The target is an NAD(P)-binding domain-containing protein from Aspergillaceae.

Target sequence: MPRIPIPVILCGRTAAVGRPVSQLLLPDYEVIHFITSPESAHADLPVLLAGRDPQSATPNDIGTHNYSQPPRAVIFGRGFAPDFVQGLRKAYADRSTEPVAWVAGDPAKVPTGVPGPGYAEETVNSLKGVLAGWRGEVDDDVLLY

Starting minibinder sequence: MKEKLLEALNILEAIIEEKPDEEMKEVYEEVKSEVEKGNLSEEEIKEYYEKIVKIFLKKGLYN

In silico complex, binder last:
């Protein structure tokens, strides 16, 4: 009965916010790797997109570390500027053989409360909506939630 | 609204422990001190809550 979770990468600033988001993305999406800095994004994304274990020096326990299948999406929290996300997509999108969704926070959607459990629920609902509507094409722009 | 402010302080404290930042610490200590005095009006509670939200926005802490 349960679907096999779709592997994704989550990029966030803190475990305090990233952990609830990762938990709520299940069972639909499995966060295989959690990136917390621009430097780690540059180091890990090209390896991850190629379907390989990045062998990070300081792994966190938010990602499941299940690198058996390449990720189908790279999801960025609102802590990453959209221009930075676009730059990473331009640099690394061709490292995967399958299309990958690139997802960033919509700069027009400014949070009005603290990033607690309610924020995580709203965020996951928005993310699932964006990812469910994604057509799976290489030429898609960065998707906004 | 007092409950939301207390939740905000708890979240801010947890983030400071993970990624120490002097500006976040200053905001945390200021708001915590005022809450402990126990004299805040409802409007002051709202103002402090919004101050915490602004620091979360400034620091990009909405993953």
């Amino acid at each position: 009965m349960p679907r096999i979770p779709i592997p994704v990468i989550l990029c966030g600033r803190t475990a305090a916010v990233g952990r609830p988001v990762s938990q709520l993305l299940l069972p639909d999406y499995e966060v295989i790797h959690f990136i917390t800095s621009p430097e780690s994004a540059h180091a890990d994304l090209p390896v991850l997109l190629a379907g390989r274990d990045p062998q990070s020096a300081t792994p966190n326990d938010i990602g499941t570390h299940n690198y058996s299948q390449p990720p189908r999406a790279v999801i960025f929290g609102r802590g990453f500027a959209p221009d930075f996300v676009q730059g990473l997509r331009k640099a690394y999108a061709d490292r995967s053989t399958e299309p990958v969704a690139w997802v960033a926070g919509d700069p027009a959607k400014v949070p009005t409360g603290v990033p607690g459990p309610g924020y995580a629920e709203e965020t996951v609902n928005s993310l699932k909506g964006v990812l469910a509507g994604w057509r799976g094409e290489v030429d898609d722009d960065v998707l906004l939630y | 609204m007092k409950e939301k402010l207390l939740e905000a302080l708890n979240i801010l404290e947890a983030i400071i422990e993970e990624k120490p930042d002097e500006e976040m610490k200053e905001v945390y200590e200021e708001v915590k001190s005022e809450v402990e005095k126990g004299n805040l009006s409802e409007e002051e509670i709202k103002e402090y809550y919004e101050k915490i939200v602004k620091i979360f926005l400034k620091k990009g802490l909405y993953n």

All structures and all gains or losses in binding described here are computed predictions, unconfirmed by measurement.

## Mutant 1

The binder takes Glu18Asn + Lys19Glu. Its Glu18 lies against the target's Thr14 and Ala15 and hydrogen-bonds to the backbone of Ala15 and Ala16, while its Lys19 bonds to the backbone of target Arg13 and Thr36.

The pair is predicted to weaken binding relative to the starting design. No reliable bound structure emerges. Shortening one side chain and reversing the other's charge could disrupt both sets of bonds.

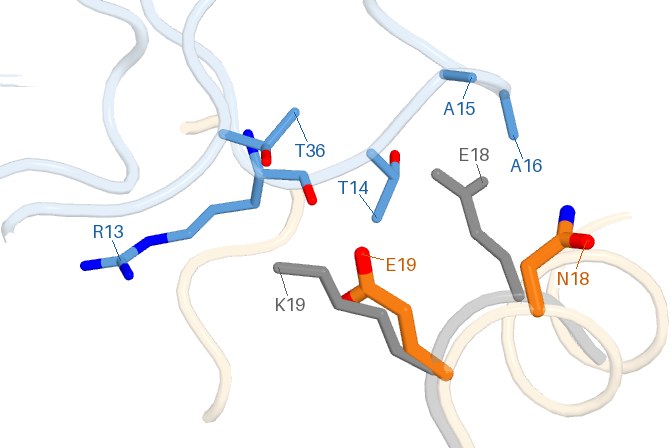
Glu18Asn + Lys19Glu overlaid on the earlier pose near target Arg13 to Ala16 and Thr36, with old side chains gray, new ones orange and target residues blue. The close-ups each come from a single predicted structure, whose polar contacts are dashed; the text follows the consensus of the predictions, so the two can differ.

## Mutant 2

Next comes Ile11Leu + Val53Lys + Phe56Leu + Leu57Lys. The binder's Ile11 and Phe56 touch the target's Val114 and Pro115, its Val53 touches Gly113, and its Leu57 touches Val110 and Pro111.

The computed verdict is an impaired binder, with uncertain placement. Lysines probably suit this largely nonpolar target loop poorly, though no change can be blamed individually.

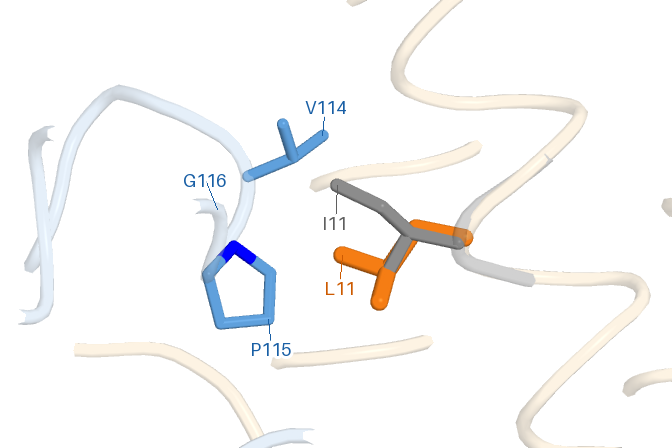
Ile11Leu overlaid on the earlier pose beside target Val114 and Pro115.

## Mutant 3

Leu57Lys + Asn63Tyr alters the binder's contact with target Val110 and Pro111, along with its last residue, which touches target Val17.

Predicted affinity falls, and the model cannot settle on a complex. Charge at 57 or a bulky ring at 63 could be responsible.

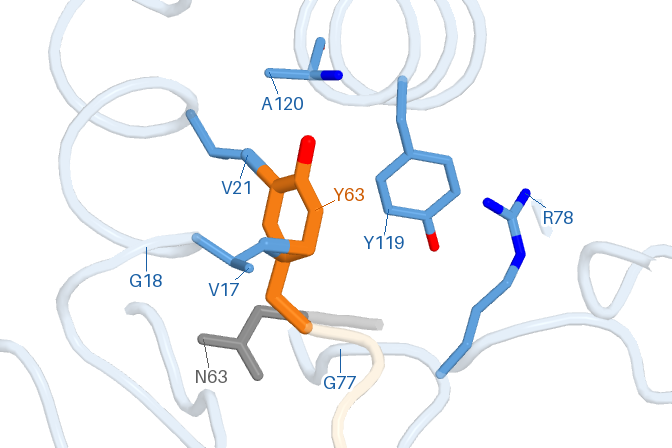
Asn63Tyr among target Val17, Val21, Gly77 and Tyr119.

## Mutant 4

This mutant carries Ala8Thr + Tyr62Ile. Binder Ala8 touches target Val114. Binder Tyr62 nestles among the target's Arg78, Pro111, Gly113, Val114, Pro115 and Tyr119, hydrogen-bonding to the Gly113 backbone and, through its own backbone, to Arg78 and Tyr119.

These changes are expected to make binding weaker, and no dependable pose results. Isoleucine has neither tyrosine's flat ring nor its hydroxyl, a plausible cause.

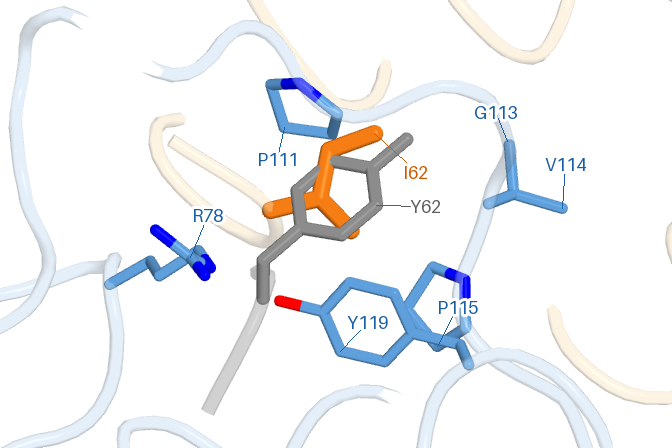
Tyr62Ile beside target Arg78, Pro111, Gly113, Pro115 and Tyr119.

## Mutant 5

Glu18Lys + Val53Lys replaces the binder residues that meet target Thr14 to Ala16 and target Gly113, respectively.

The prediction is a poorer binder with no clear docking position. Glutamate can accept hydrogen bonds from backbone NH groups where the target's helix begins. Lysine cannot, which may contribute.

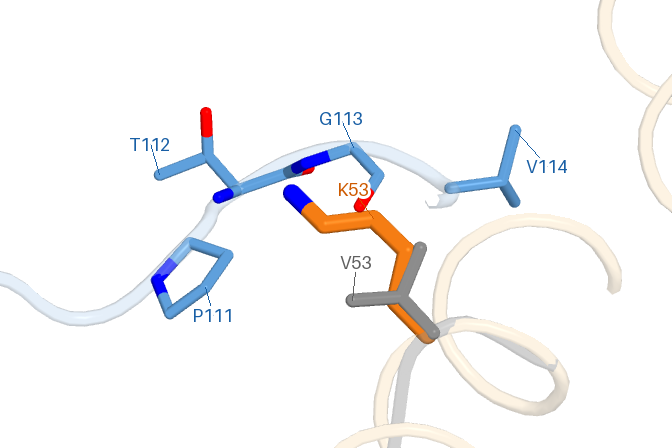
Val53Lys overlaid on the earlier pose near target Pro111 to Val114.

## Mutant 6

The changes are Tyr49His + Leu61Phe + Tyr62Phe + Asn63Ala. Binder Tyr49 rests on target Gly113 and Val114 and bonds to the Val114 backbone. In the binder's tail, Leu61 grazes target Arg13, Thr14, Val17 and Pro115, Tyr62 bonds to Gly113, and Asn63 touches Val17.

Modelled affinity drops, leaving the pose unresolved. Both tyrosine hydroxyls are gone, so lost bonds to the target loop are a reasonable suspicion.

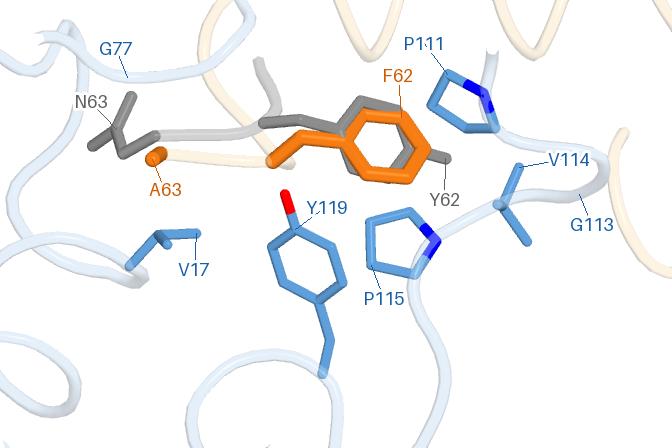
Tyr62Phe + Asn63Ala near target Val17, Gly77, Gly113 and Tyr119.

## Mutant 7

Glu18Ser + Phe56Gln changes the binder's link to target Thr14 to Ala16 and the ring covering target Val114 and Pro115.

The pair is predicted to bind less tightly, without a trustworthy pose. Serine may fall short of the target backbone, and glutamine is a polar substitute in a greasy contact.

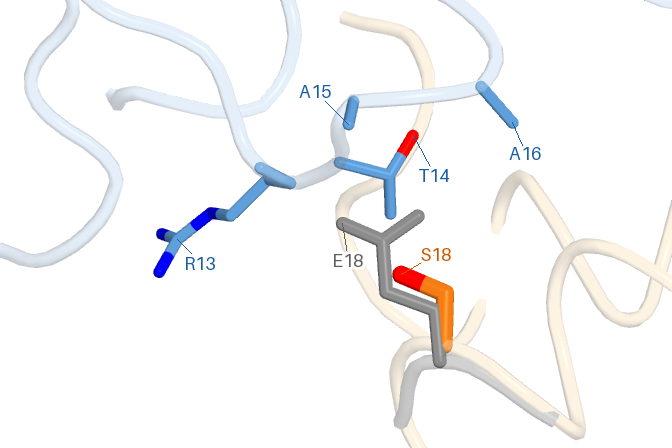
Glu18Ser overlaid on the earlier pose near target Arg13 to Ala16.

## Mutant 8

Here the binder takes Val53Leu + Gly60Ser + Tyr62Leu + Asn63Tyr. Its Val53 touches target Gly113, Gly60 brushes Arg13 and Gly79, Tyr62 sits between Pro111, Pro115 and Tyr119, and Asn63 meets Val17.

The computed verdict is weaker binding, with no convincing complex. Moving the tail's ring from 62 to 63 may spoil its fit, although the other changes cloud that reading.

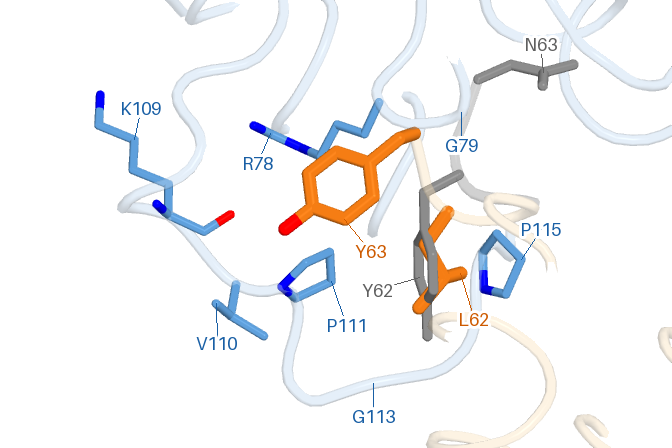
Tyr62Leu + Asn63Tyr overlaid on the earlier pose near target Arg78, Pro111 and Pro115.

## Mutant 9

This mutant combines Ile15Phe + Glu18Lys + Leu57Ile + Leu61Met. Binder Ile15, Glu18 and, lightly, Leu61 all touch target Thr14, while binder Leu57 lies on Val110 and Pro111.

Predicted affinity declines, and the binder's position is uncertain. Crowding around target Thr14 and loss of the glutamate's bonds are both possible explanations.

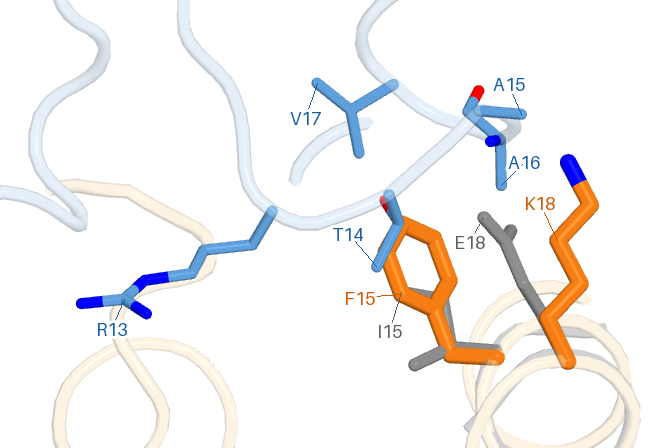
Ile15Phe + Glu18Lys overlaid on the earlier pose near target Arg13 to Val17.

## Mutant 10

Val53Phe + Lys59Phe alters the binder's third helix, where Val53 touches target Gly113 and Lys59 has no lasting target contact.

The pair is predicted to strengthen binding, and both changes are carried forward. Phe53 spreads across target Pro111, Thr112 and Gly113, while Phe59 only skims Arg13. Binder Ile11 loses its packing with target Val114 and Pro115, and binder Leu57 leaves Val110. A flat ring against the exposed loop backbone probably helps, though neither change is tested alone.

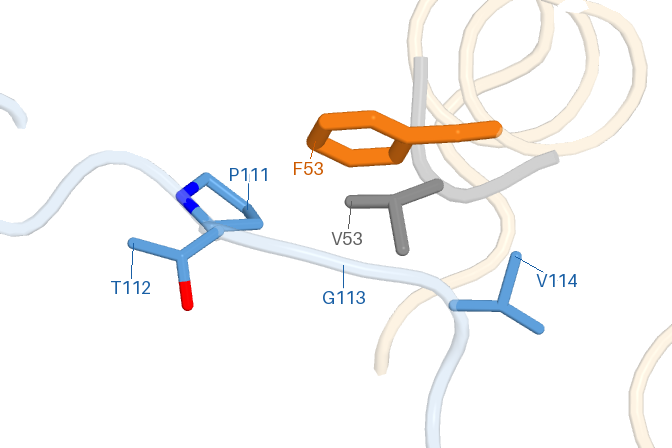
Val53Phe beside target Pro111 to Val114.

## Mutant 11

Next is Ile15Val + Asn63Ile. In the best design so far, binder Ile15 touches target Thr14, and Asn63 now lies against target Leu10, Gly12 and Gly77.

The computed verdict is a much improved binder, and both changes stay. Ile63 keeps those neighbors, adds target Val17 and Thr123, and forms backbone-to-backbone hydrogen bonds with Arg13 and Thr14. Val15 only grazes the target, but binder Glu18 gains a bond to Thr14 and Leu61 settles against it. Bonds from binder Glu18 to target Ala16 and from binder Lys19 to target Arg13 disappear. Filling a nonpolar pocket with isoleucine likely anchors the tail, although Val15 may share the credit.

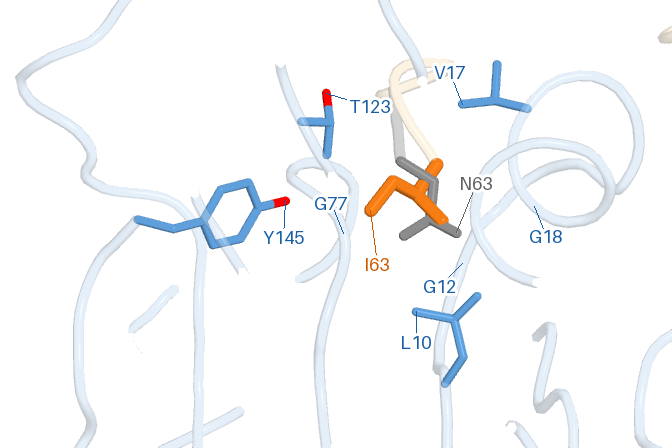
Asn63Ile among target Leu10, Gly12, Val17, Gly77 and Thr123.

## Mutant 12

The binder takes Glu18Ser + Gly60Gln + Tyr62Val + Ile63Tyr. Its Glu18 bonds to target Thr14 and Ala15, Gly60 skims Arg13 and Gly79, Tyr62 bonds to Gly113 and Tyr119, and Ile63 occupies the pocket by Leu10.

Modelled affinity falls sharply, with no credible pose. Several apparent anchors change together, and tyrosine may be too large for the pocket.

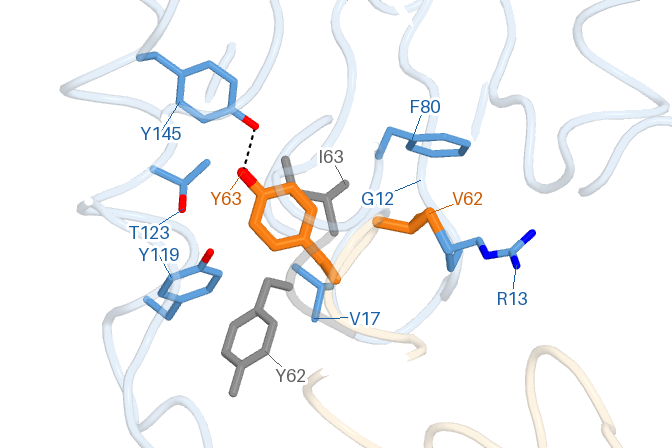
Tyr62Val + Ile63Tyr near target Gly12, Val17, Tyr119 and Thr123.

## Mutant 13

Leu61Ile + Tyr62Glu changes neighbors in the binder's tail. Leu61 lies on target Thr14, and Tyr62 on target Arg78, Pro111, Pro115 and Tyr119.

The pair is expected to bind far less tightly than the best design so far, and its placement is unresolved. Despite the nearby arginine, a charged glutamate probably cannot replace a ring between prolines.

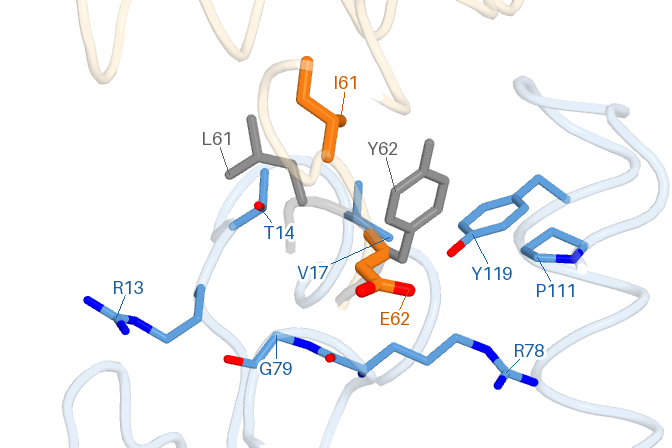
Leu61Ile + Tyr62Glu near target Thr14, Arg78, Pro111 and Tyr119.

## Mutant 14

This mutant carries Ala8Leu + Glu18Leu + Phe56Val + Tyr62Pro. Binder Ala8 and Phe56 touch target Val114, Glu18 bonds to Thr14 and Ala15, and Tyr62 bonds to Gly113 and Tyr119.

The prediction is a severely impaired binder without a reliable pose. Leucine's side chain cannot hydrogen-bond, valine covers less than phenylalanine, and proline constrains the tail, so several causes are plausible.

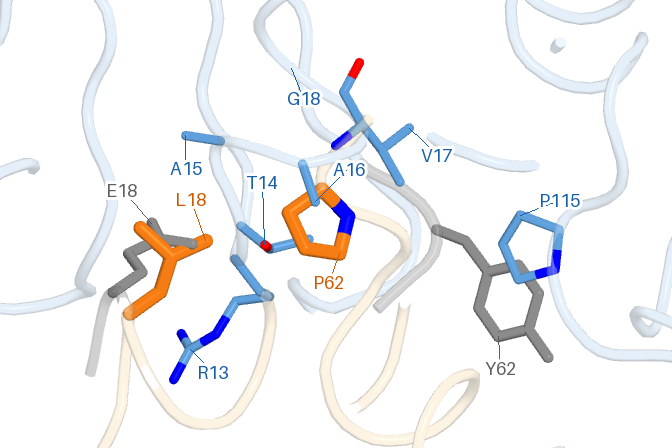
Glu18Leu + Tyr62Pro overlaid on the earlier pose near target Arg13 to Gly18 and Pro115.

## Mutant 15

Glu18Tyr + Tyr62Gln replaces the binder's hydrogen-bonding partners for target Thr14 and Ala15 and for target Gly113 and Tyr119.

Predicted affinity drops steeply, and no clear complex forms in the model. Both new side chains can hydrogen-bond, which suggests that shape and reach matter too.

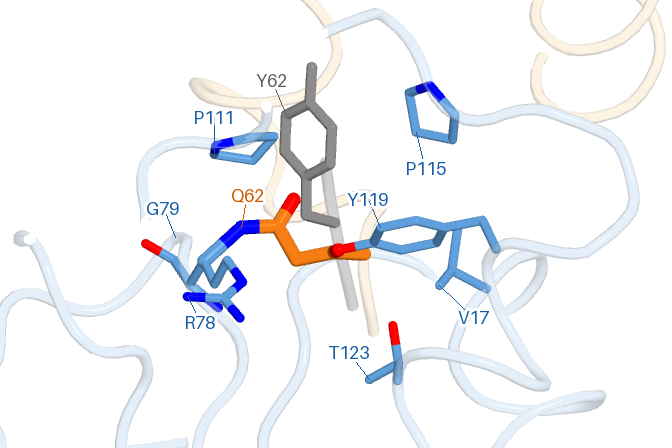
Tyr62Gln near target Arg78, Pro111, Pro115 and Tyr119.

## Mutant 16

The changes are Tyr49Met + Phe56Ile + Gly60Ile + Ile63Leu. Binder Tyr49 and Phe56 flank target Val114, Gly60 brushes Arg13 and Gly79, and Ile63 sits by Leu10 and Val17.

The set is predicted to weaken binding greatly, leaving the pose in doubt. Every replacement is nonpolar, so greasiness alone seems insufficient. The lost rings or a less flexible tail may matter, and leucine at 63 cannot be judged separately.

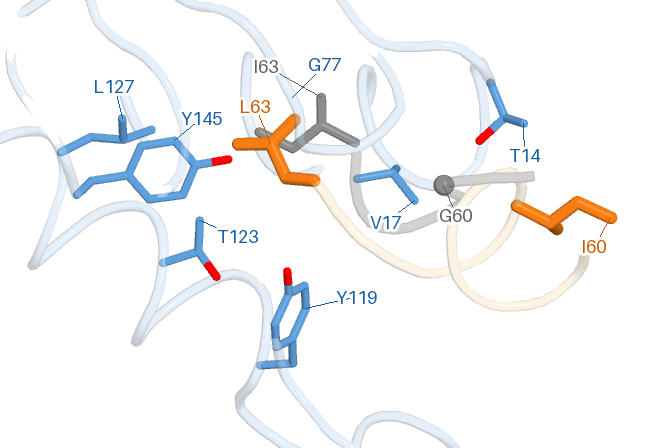
Gly60Ile + Ile63Leu near target Thr14, Val17, Gly77 and Tyr119.

## Mutant 17

Here the binder takes Ile11Leu + Glu13Lys + Lys19Ile + Lys25Ile. Its Ile11 now only grazes target Ala16, Val114 and Pro115, and the other positions make no persistent contact.

The computed verdict is a better binder, and all these changes are kept. Leu11 rests on target Pro115, Ile19 brushes Arg13 and Thr14, and binder Lys13 and Ile25 stay clear of the target. Binder Glu18 regains its bond to target Ala16, while Ile63 loses Thr123. Leucine may reach the proline better, but it also appears in the weaker mutant 2, so any benefit may depend on context.

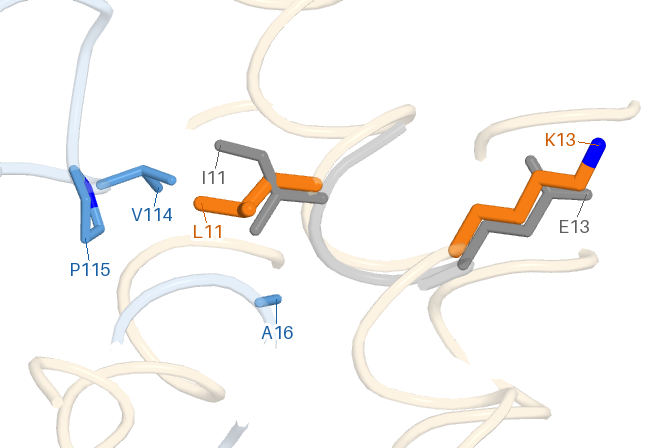
Ile11Leu + Glu13Lys with target Ala16, Val114 and Pro115.

## Mutant 18

Leu11Val + Ile63Val shortens two binder side chains. Leu11 touches target Pro115, while Ile63 contacts target Leu10, Gly12, Val17, Val21 and Gly77 and bonds to the Arg13 and Thr14 backbone.

Modelled affinity falls a long way. Val11 scarcely reaches Pro115. Val63 stays in the pocket but loses Gly12, and its backbone bonds switch to target Tyr119 and Tyr145. Binder Ile19 gains packing on target Thr14, but Glu18 loses its bond there and Leu61 its packing, and binder Tyr62 loses its bond to Tyr119. The smaller residues apparently let the tail shift, disturbing its neighbors.

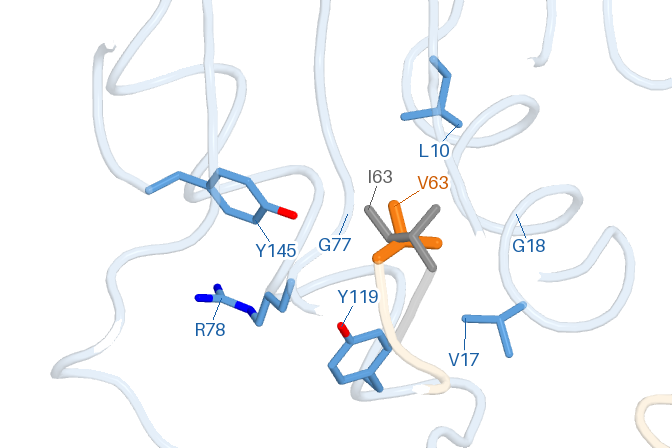
Ile63Val among target Leu10, Val17, Gly77, Tyr119 and Tyr145.

## Mutant 19

This mutant combines Glu18Phe + Ile19Val + Leu57Tyr + Tyr62Arg. Binder Glu18 bonds to target Thr14, Ala15 and Ala16, Ile19 grazes Arg13 and Thr14, Leu57 touches Pro111, and Tyr62 lies against Pro111, Pro115 and Tyr119.

These changes are expected to make binding far weaker, and no dependable pose appears. Phenylalanine cannot supply the glutamate's bonds, and arginine may be unwelcome near the target's own Arg78.

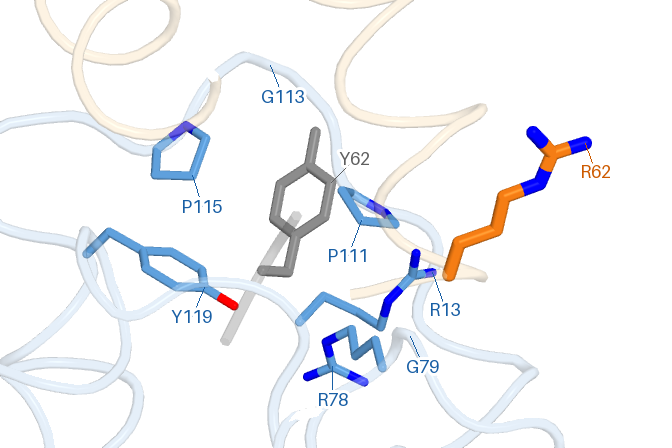
Tyr62Arg overlaid on the earlier pose near target Arg78, Pro111, Pro115 and Tyr119.

## The resulting design

The best design overall is mutant 17, carrying Ile11Leu + Glu13Lys + Ile15Val + Lys19Ile + Lys25Ile + Val53Phe + Lys59Phe + Asn63Ile. It is predicted to bind far better than the starting design, with a confidently modelled interface.

Final sequence: MKEKLLEALNLLKAVIEEIPDEEMIEVYEEVKSEVEKGNLSEEEIKEYYEKIFKIFLKFGLYI

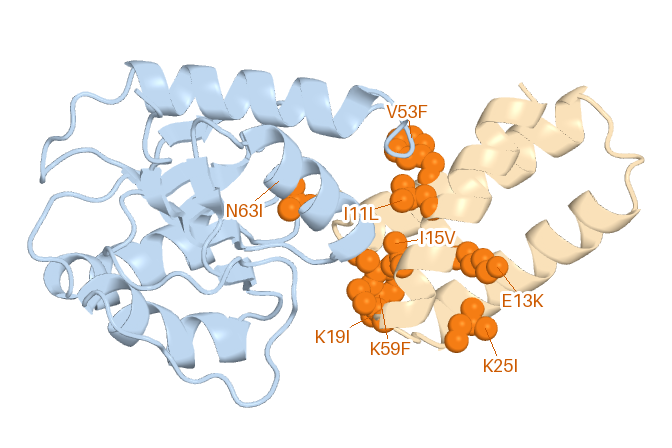
The final complex, with the target pale blue, the binder pale orange and side chains that differ from the start as orange spheres.

## What this target wants

The predictions favor a binder tail ending in tyrosine and isoleucine. Ile63 fills the pocket formed by target Leu10, Gly12, Val17, Val21 and Gly77, with its backbone bonded to Arg13 and Thr14. Tyr62 offers a ring to target Pro111, Pro115 and Tyr119 and a hydrogen bond to Gly113.

Along the target loop from Pro111 to Pro115, they favor aromatic and nonpolar cover from binder Tyr49, Phe53, Phe56, Leu11 and Leu57, supported by Ala8 and Ile52. Tyr49 also bonds to the target's Val114 backbone. At target Thr14 to Ala16, they favor the hydrogen-bond acceptor Glu18, with binder Val15 and Leu61 resting against Thr14.

The predictions argue against replacing binder Glu18, Tyr49, Phe56 or Tyr62, placing lysine at 53 or 57, putting tyrosine at 63, or shrinking 11 and 63 together. Every mutant carries several changes, so these preferences are inferred from combinations.